Interviewer: The target is a DUF3224 domain-containing protein: MGTQAKSDFEILTWDQDALPGADGGVMATRTTSRHRLSGDIEGEAVAELLMAHAGETYAGIMGMFRVTGSIAGRSGTFVLRNNAVFESGAVRGEVSVVPGSATGELAGLSGDGEYRSEGTRAGVITLDYDLG

The starting binder is a nanobody, numbered sequentially along its chain: QVQLVESGGGLVQAGGSLRLSCAASESISDANYMGWFRQAPGPEREFVATIRWKKDNTYYRNSVKGRFTISRDNAKNTVYLQMNNMKPEDTAVYYCAAMRYGFPYSAEDIDYWGQGTQVTVSS

This is the structural model for those sequences.
């Protein structure tokens, strides 16, 4: 049974470092950030992201979100695989639940979703999910 | 509230140098980056340079690398932009900027803007 969860997210912290060894190539960074989730998903997401910055207007973004909280009142943790781009002031990403990553009342969670934000301050995520 | 105040703008001949300063009204310990954007007649503000406030990471627009140097003095809550070998295309209003999070070259991620200072490069 498929169901859609929709939540706002809001950045709480952002810690970004340059990766070494970028001579002659694009700038690469890693970012750890925390976000509050409000809505059908409630809790906190910790992002661990790698980014490749092409020029001054684009970044390719990959990594994971580790979520602690609830979906529609069912509590647990889960991991979302993230593949995203930053382009022209906006981030757009696609996420999927890492199979076997969910705990608690969310055990067996599967799903795919997307998110969008203008800049990094706040945005909306949707997840089409199934609990088995 | 944090206020950012730029100084050092003015008129300079092509090939010359100019140094901009930006002082914050109070410690900005929650900012990750400070730096400079500029706006020429026409489109939007463009990234020039940013520096990590508590580390030595610097980021430069490609067209200014090797000519501009950003630096900071945390004790004075001040960031500087040394502009050497200036060209007419550097003519713009230069804005001091600070951000808590996001992409250091993105105007959408700037939390605090200064009022701007005019820099004009004559040929």
């Amino acid at each position: 049974m498929g169901t859609q969860a929709k939540s706002d997210f809001e950045i709480l912290t952002w810690d970004q470092d340059a990766l070494p060894g970028a001579d002659g190539g694009v700038m690469a960074t890693r970012t750890t950030s925390r976000h509050r989730l409000s809505g059908d998903i409630e809790g906190e997401a910790v992002a661990e992201l790698l980014m490749a910055h092409a020029g001054e207007t684009y970044a390719g973004i990959m990594g994971m979100f580790r979520v602690t909280g609830s979906i529609a009142g069912r509590s647990g943790t889960f991991v979302l695989r993230n593949n995203a781009v930053f382009e022209s002031g906006a981030v757009r990403g696609e996420v999927s639940v890492v199979p076997g990553s969910a705990t608690g009342e969310l055990a067996g969670l599967s799903g795919d979703g997307e998110y969008r934000s203008e800049g990094t301050r706040a945005g909306v995520i949707t997840l089409d999910y199934d609990l088995g | 509230q944090v206020q950012l105040v730029e100084s050092g703008g003015g008129l300079v001949q092509a090939g010359g140098s100019l140094r901009l300063s930006c002082a914050a009204s109070e410690s900005i310990s929650d900012a990750n980056y400070m730096g400079w954007f500029r706006q020429a007649p026409g489109p939007e503000r463009e990234f020039v340079a940013t520096i990590r406030w508590k580390k030595d990471n610097t980021y430069y627009r490609n067209s200014v690398k090797g000519r501009f140097t950003i630096s900071r003095d945390n004790a004075k809550n001040t960031v500087y932009l040394q502009m050497n070998n200036m060209k007419p295309e550097d003519t713009a209003v230069y804005y001091c900027a600070a951000m808590r999070y996001g992409f250091p070259y993105s105007a959408e991620d700037i939390d605090y803007w200064g009022q701007g200072t005019q820099v004009t490069v004559s040929s």

Designer: Every structure and effect on binding here is computed rather than measured.

Interviewer: In the binder, CDR1 Asn32 grazes target Trp14, CDR3 Tyr101 rests on target Ile11 and Trp14, and CDR3 Glu108 meets target Gly89. Does N32Y+Y101I+E108R strengthen the binder's hold?

Designer: Yes, predicted binding strengthens, and all three carry forward. Ile101 keeps both contacts and adds target Arg121, Arg108 adds a salt bridge to target Glu118, and Tyr32 has no lasting contact. Binder Asn57 also engages target Gln16 through Ala18. Better packing and charge pairing may both contribute.

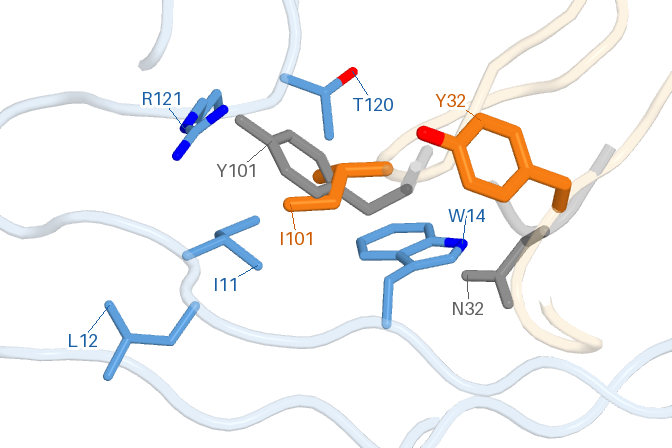
Y101I and N32Y, with old side chains gray, new ones orange, and target residues including Ile11, Trp14 and Arg121 blue. These views use one predicted model apiece and draw its polar contacts as dashes; some don't hold up in repeat predictions, and the text doesn't count them.

Interviewer: Binder Ile101 touches target Ile11, Trp14 and Arg121, while CDR3 Phe103 sits among target residues including Met51, Ile61, Phe86 and Val91. Give me a call on I101E+F103D: keep, cut, or indifferent?

Designer: Cut; predicted binding is far worse than for the best design so far. No reliable pose emerges, probably because burying carboxylates against a greasy surface is costly.

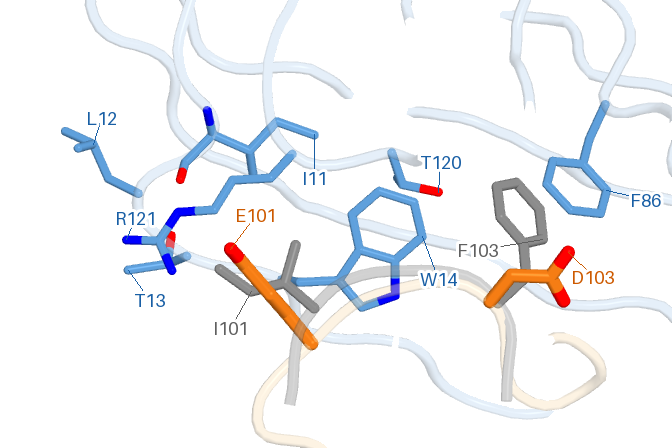
F103D and I101E laid onto the earlier pose, with target Ile11, Trp14 and Phe86.

Interviewer: Binder Ser106, in CDR3, lies against target Phe86. Assess whether S106K damages binding.

Designer: It does; modelled binding suffers badly, so serine stays. The variant cannot be placed with confidence. A long, charged lysine may fit poorly beside that aromatic ring.

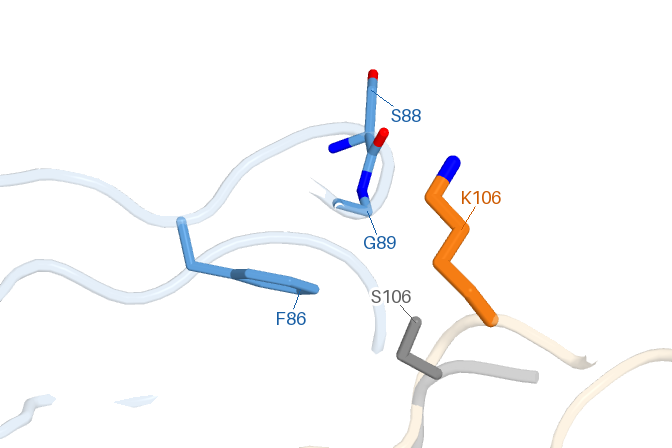
S106K laid onto the earlier pose, with target Phe86, Ser88 and Gly89.

Interviewer: Binder Tyr59, in CDR2, hydrogen-bonds to target Gln16 and touches Met27 and His53. Binder Tyr105, in CDR3, hydrogen-bonds to target His53 and lies against it, Glu56 and Phe86. Is the binder improved by Y59L+Y105I?

Designer: It appears not; predicted binding worsens greatly. Leu59 touches target Gln16, Ala18 and Met27, and Ile105 touches target Met27 and His53, but neither side chain can hydrogen-bond. Binder Lys55 also loses its salt bridge to target Asp17. The missing polar contacts plausibly matter.

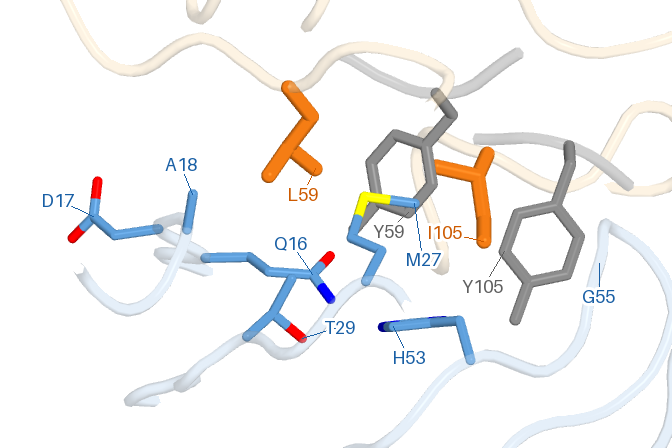
Y105I and Y59L, with target Gln16, Ala18, Met27 and His53.

Interviewer: In the binder's CDR3, Met99 has no stable contact and Ser106 touches target Phe86. Is the M99R+S106N variant a weaker or stronger partner?

Designer: Stronger, the prediction says, and both replacements carry forward. Arg99 brushes target Trp14 and Gln16, while Asn106 stays on target Phe86. Binder Tyr33 gains packing on target Trp14, and CDR2 trades some hydrogen bonds for others. The benefit may be indirect, and neither replacement can be credited alone.

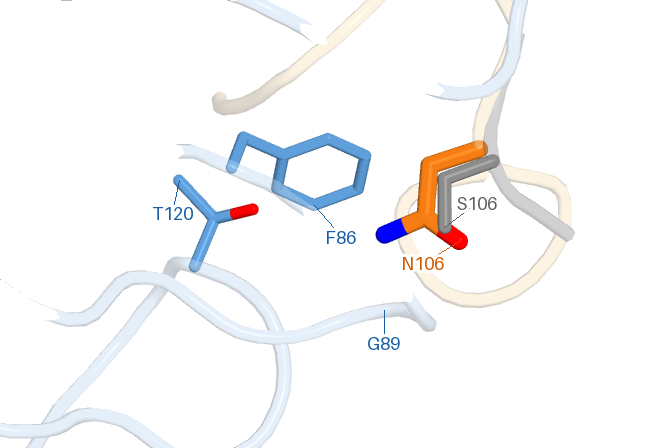
S106N, with target Phe86, Gly89 and Thr120.

Interviewer: Binder Lys54, in CDR2, makes no lasting target contact. Is binding gained or reduced with K54S?

Designer: Gained, as modelled, making this the best design so far. Ser54 has no steady partner either. Elsewhere, binder Asp109 gains packing on target Thr120, while other contacts drop away, including binder Phe103 against target Trp14. The contacts don't explain the gain.

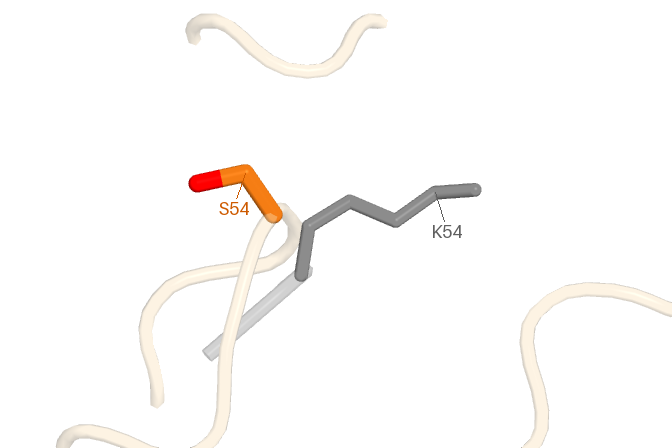
K54S, with no target residue close enough to draw.

Interviewer: Binder Tyr105 still hydrogen-bonds to target His53 and rests against it, Glu56 and Phe86. Does Y105V strengthen the hold?

Designer: No, predicted binding gets much weaker. Val105 reaches only target Glu56, and binder Ile101 loses a backbone hydrogen bond to target Arg121. Valine is probably too short to span this site, and it has no hydroxyl to offer the histidine.

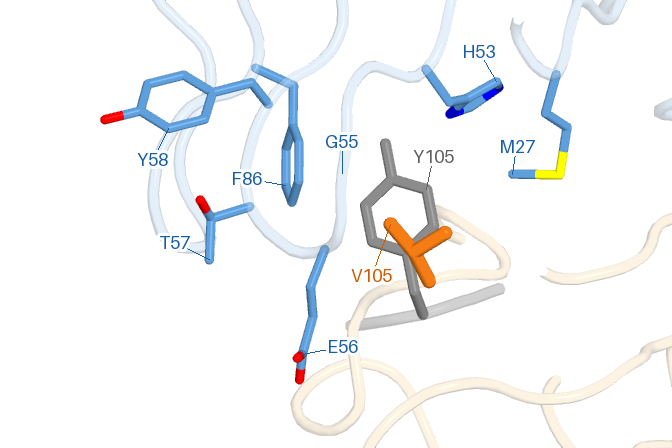
Y105V, with target His53, Glu56 and Phe86.

Interviewer: Binder Arg52, in CDR2, forms salt bridges with target Asp15 and Asp17 and hydrogen-bonds to the Gln16 backbone between them. Binder Phe103 covers the hydrophobic patch around target Ile61. Keep, cut, or indifferent on R52S+F103L?

Designer: Cut; computed binding worsens sharply. Ser52 holds nothing steadily, and Leu103 retains only target Phe86 and Thr120. Lost charge pairing and a less well filled patch are both likely causes, though their shares are unknown.

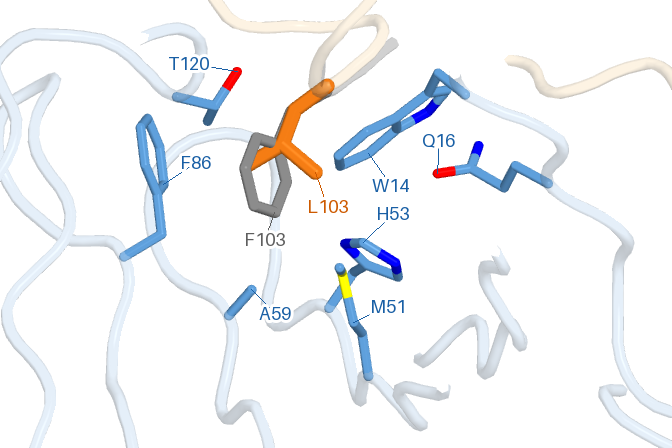
F103L, with target Met51, His53, Phe86 and Thr120.

Interviewer: Binder Tyr59 now rests on target Met27, Arg99 skims target Trp14 and Gln16, and Ile101 contacts target Ile11, Trp14 and Arg121. Assess whether Y59T+R99Y+I101F damages binding.

Designer: It does; predicted binding suffers heavily. Thr59 keeps target Met27, Tyr99 has no stable contact, and Phe101 adds target Leu12 and Thr13. However, binder Arg52 loses its bonds to target Gln16 and Asp17. Wider contact in one loop may come at the expense of polar anchoring in another.

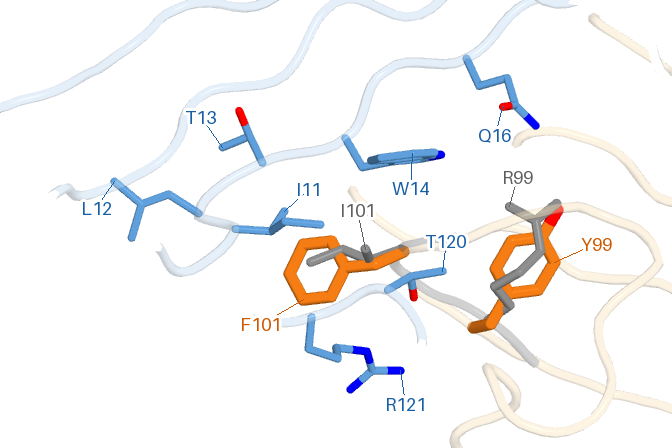
I101F and R99Y, with target Ile11 through Trp14, Gln16 and Arg121.

Interviewer: Binder Ile101 leans on target Ile11, Trp14 and Arg121, with a backbone hydrogen bond to the last. Is the binder improved by I101M?

Designer: It appears not; predicted binding hardly changes, so isoleucine stays. Met101 touches the same three residues without the hydrogen bond. That suggests a similarly sized hydrophobic side chain is enough here.

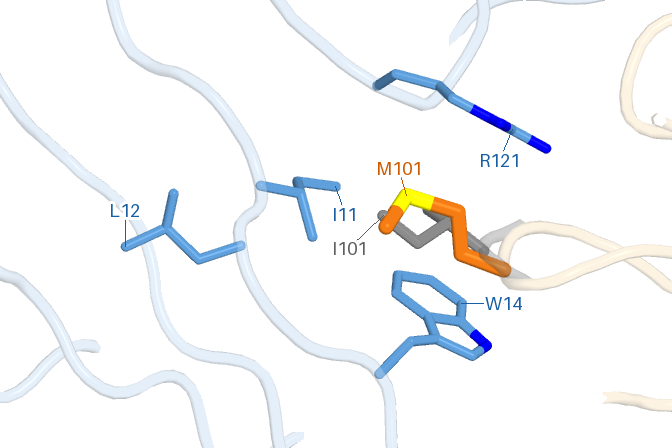
I101M, with target Ile11, Leu12, Trp14 and Arg121.

Interviewer: Binder Tyr33, in CDR1, hydrogen-bonds to the target backbone at Trp14 and Gln16. In CDR3, Ile101 has those same three partners, and Asp109 hydrogen-bonds to target Thr120 and Arg121. Is the Y33N+I101Q+D109Q variant a weaker or stronger partner?

Designer: Much weaker, by prediction, with no trustworthy pose. Asn33 may be too short to reach the target strand, and Gln101 too polar for its neighbours, but none of the three is isolated.

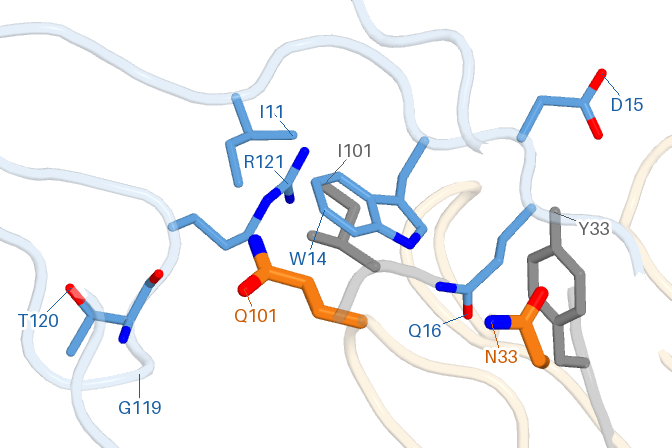
I101Q and Y33N, with target Ile11, Trp14, Gln16 and Arg121.

Interviewer: Binder Tyr59 lies against target Met27. Is binding gained or reduced with Y59E?

Designer: Reduced, and severely, in the prediction. No convincing bound arrangement appears. Glutamate removes the ring from the methionine and brings negative charge toward target Asp17, either of which could hurt.

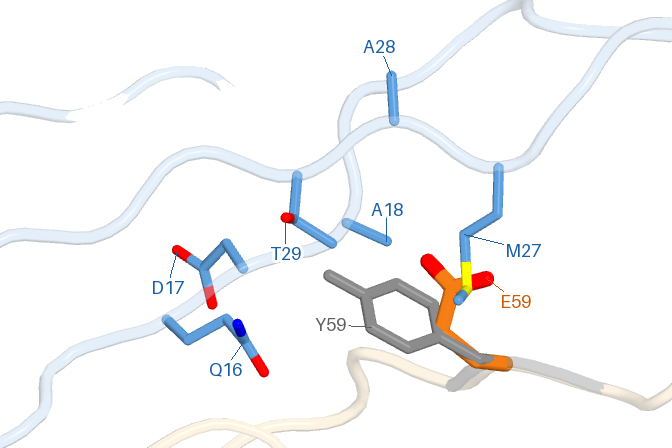
Y59E laid onto the earlier pose, with target Asp17, Ala18 and Met27.

Interviewer: Binder Arg108 has no persistent target contact in the best design so far. Give me a call on R108I: keep, cut, or indifferent?

Designer: Indifferent; modelled binding is about flat, and arginine stays. Ile108 only grazes target Gly89. The position seems peripheral, with its earlier salt bridge already gone.

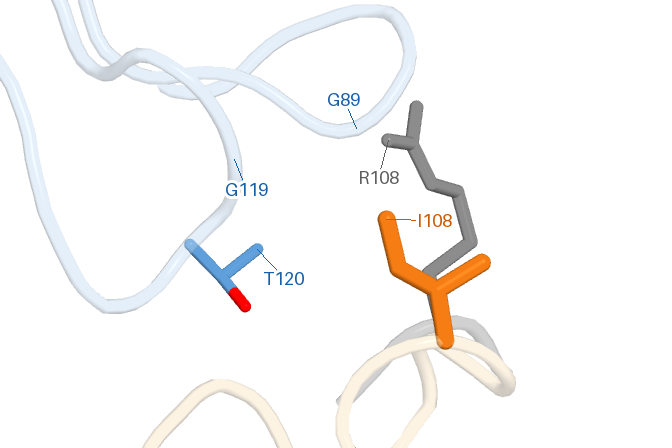
R108I, with target Gly89, Gly119 and Thr120.

Interviewer: Binder Tyr59 touches target Met27, and the backbone of CDR3 Gly102 hydrogen-bonds to target Trp14. Assess whether Y59F+G102L damages binding.

Designer: It does; expected binding falls steeply, and the binder's placement becomes uncertain. Phe59 keeps the ring, so I suspect Leu102 crowds a spot suited to glycine, although the lost tyrosine hydroxyl could matter too.

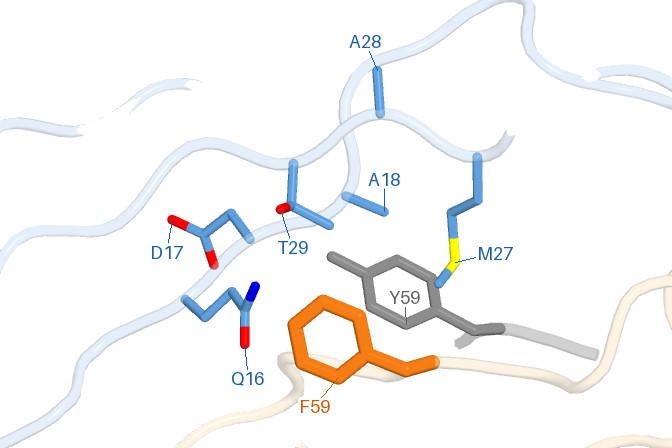
Y59F, with target Gln16, Ala18 and Met27.

Interviewer: Binder Tyr105 hydrogen-bonds to target His53, and binder Asp109 to target Thr120 and Arg121. Is the binder improved by Y105F+D109Y?

Designer: It appears not; predicted binding worsens. Phe105 contacts target Met27, His53, Gly55 and Glu56, while Tyr109 meets target Phe86 and Gly119. The hydrogen bonds you named disappear, as do those from the backbone of binder Ile101 and Gly102. The new packing apparently cannot make up for them.

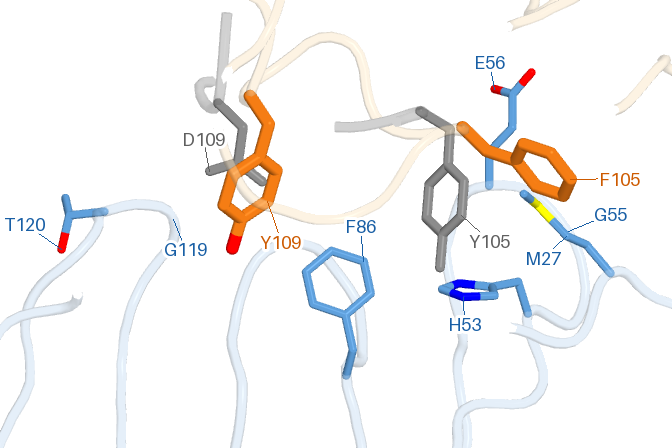
Y105F and D109Y, with target Met27, His53, Phe86 and Gly119.

Interviewer: Which design comes out best overall?

Designer: The one carrying N32Y+K54S+M99R+Y101I+S106N+E108R. It is predicted to bind far better than the start, with a confidently modelled interface: QVQLVESGGGLVQAGGSLRLSCAASESISDAYYMGWFRQAPGPEREFVATIRWSKDNTYYRNSVKGRFTISRDNAKNTVYLQMNNMKPEDTAVYYCAARRIGFPYNARDIDYWGQGTQVTVSS

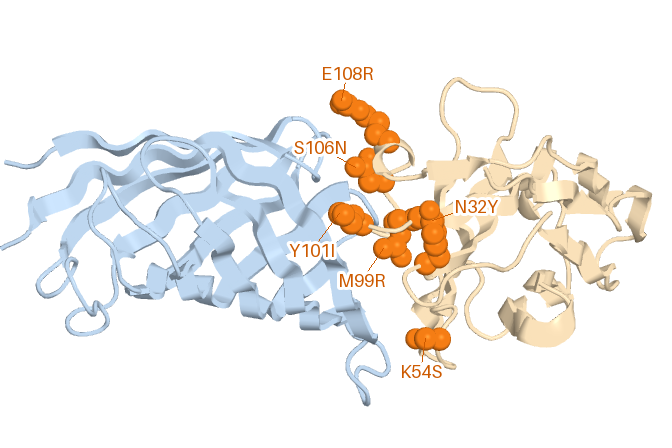
The final complex, with the target pale blue, the binder pale orange, and side chains that differ from the start as orange spheres.

Interviewer: What does this target want from a binder?

Designer: The predictions favor a hydrophobic centre supplied by CDR3. That means Phe103 against target Met51, Ile61, Phe86 and Val91, isoleucine or methionine at 101 against target Ile11 and Trp14, and Tyr105 offering both ring and hydroxyl to target His53.

Around it, they favor polar anchors. Binder Arg52 and Lys55 pair with the target's acidic Asp15 to Asp17 stretch, Tyr33 and Gly102 hydrogen-bond to target Trp14, and Asp109 to target Thr120. Support for these, as for Phe103, comes from contacts and combined replacements only. Serine is preferred over lysine at binder position 54, asparagine is accommodated at 106, and 108 accepts arginine or isoleucine.

The clearest things to avoid in the binder are glutamate at 59, valine at 105 and lysine at 106, each sharply unfavorable alone. The combined variants also argue against putting acids into the hydrophobic centre or trading its surrounding hydrogen bonds for bulk.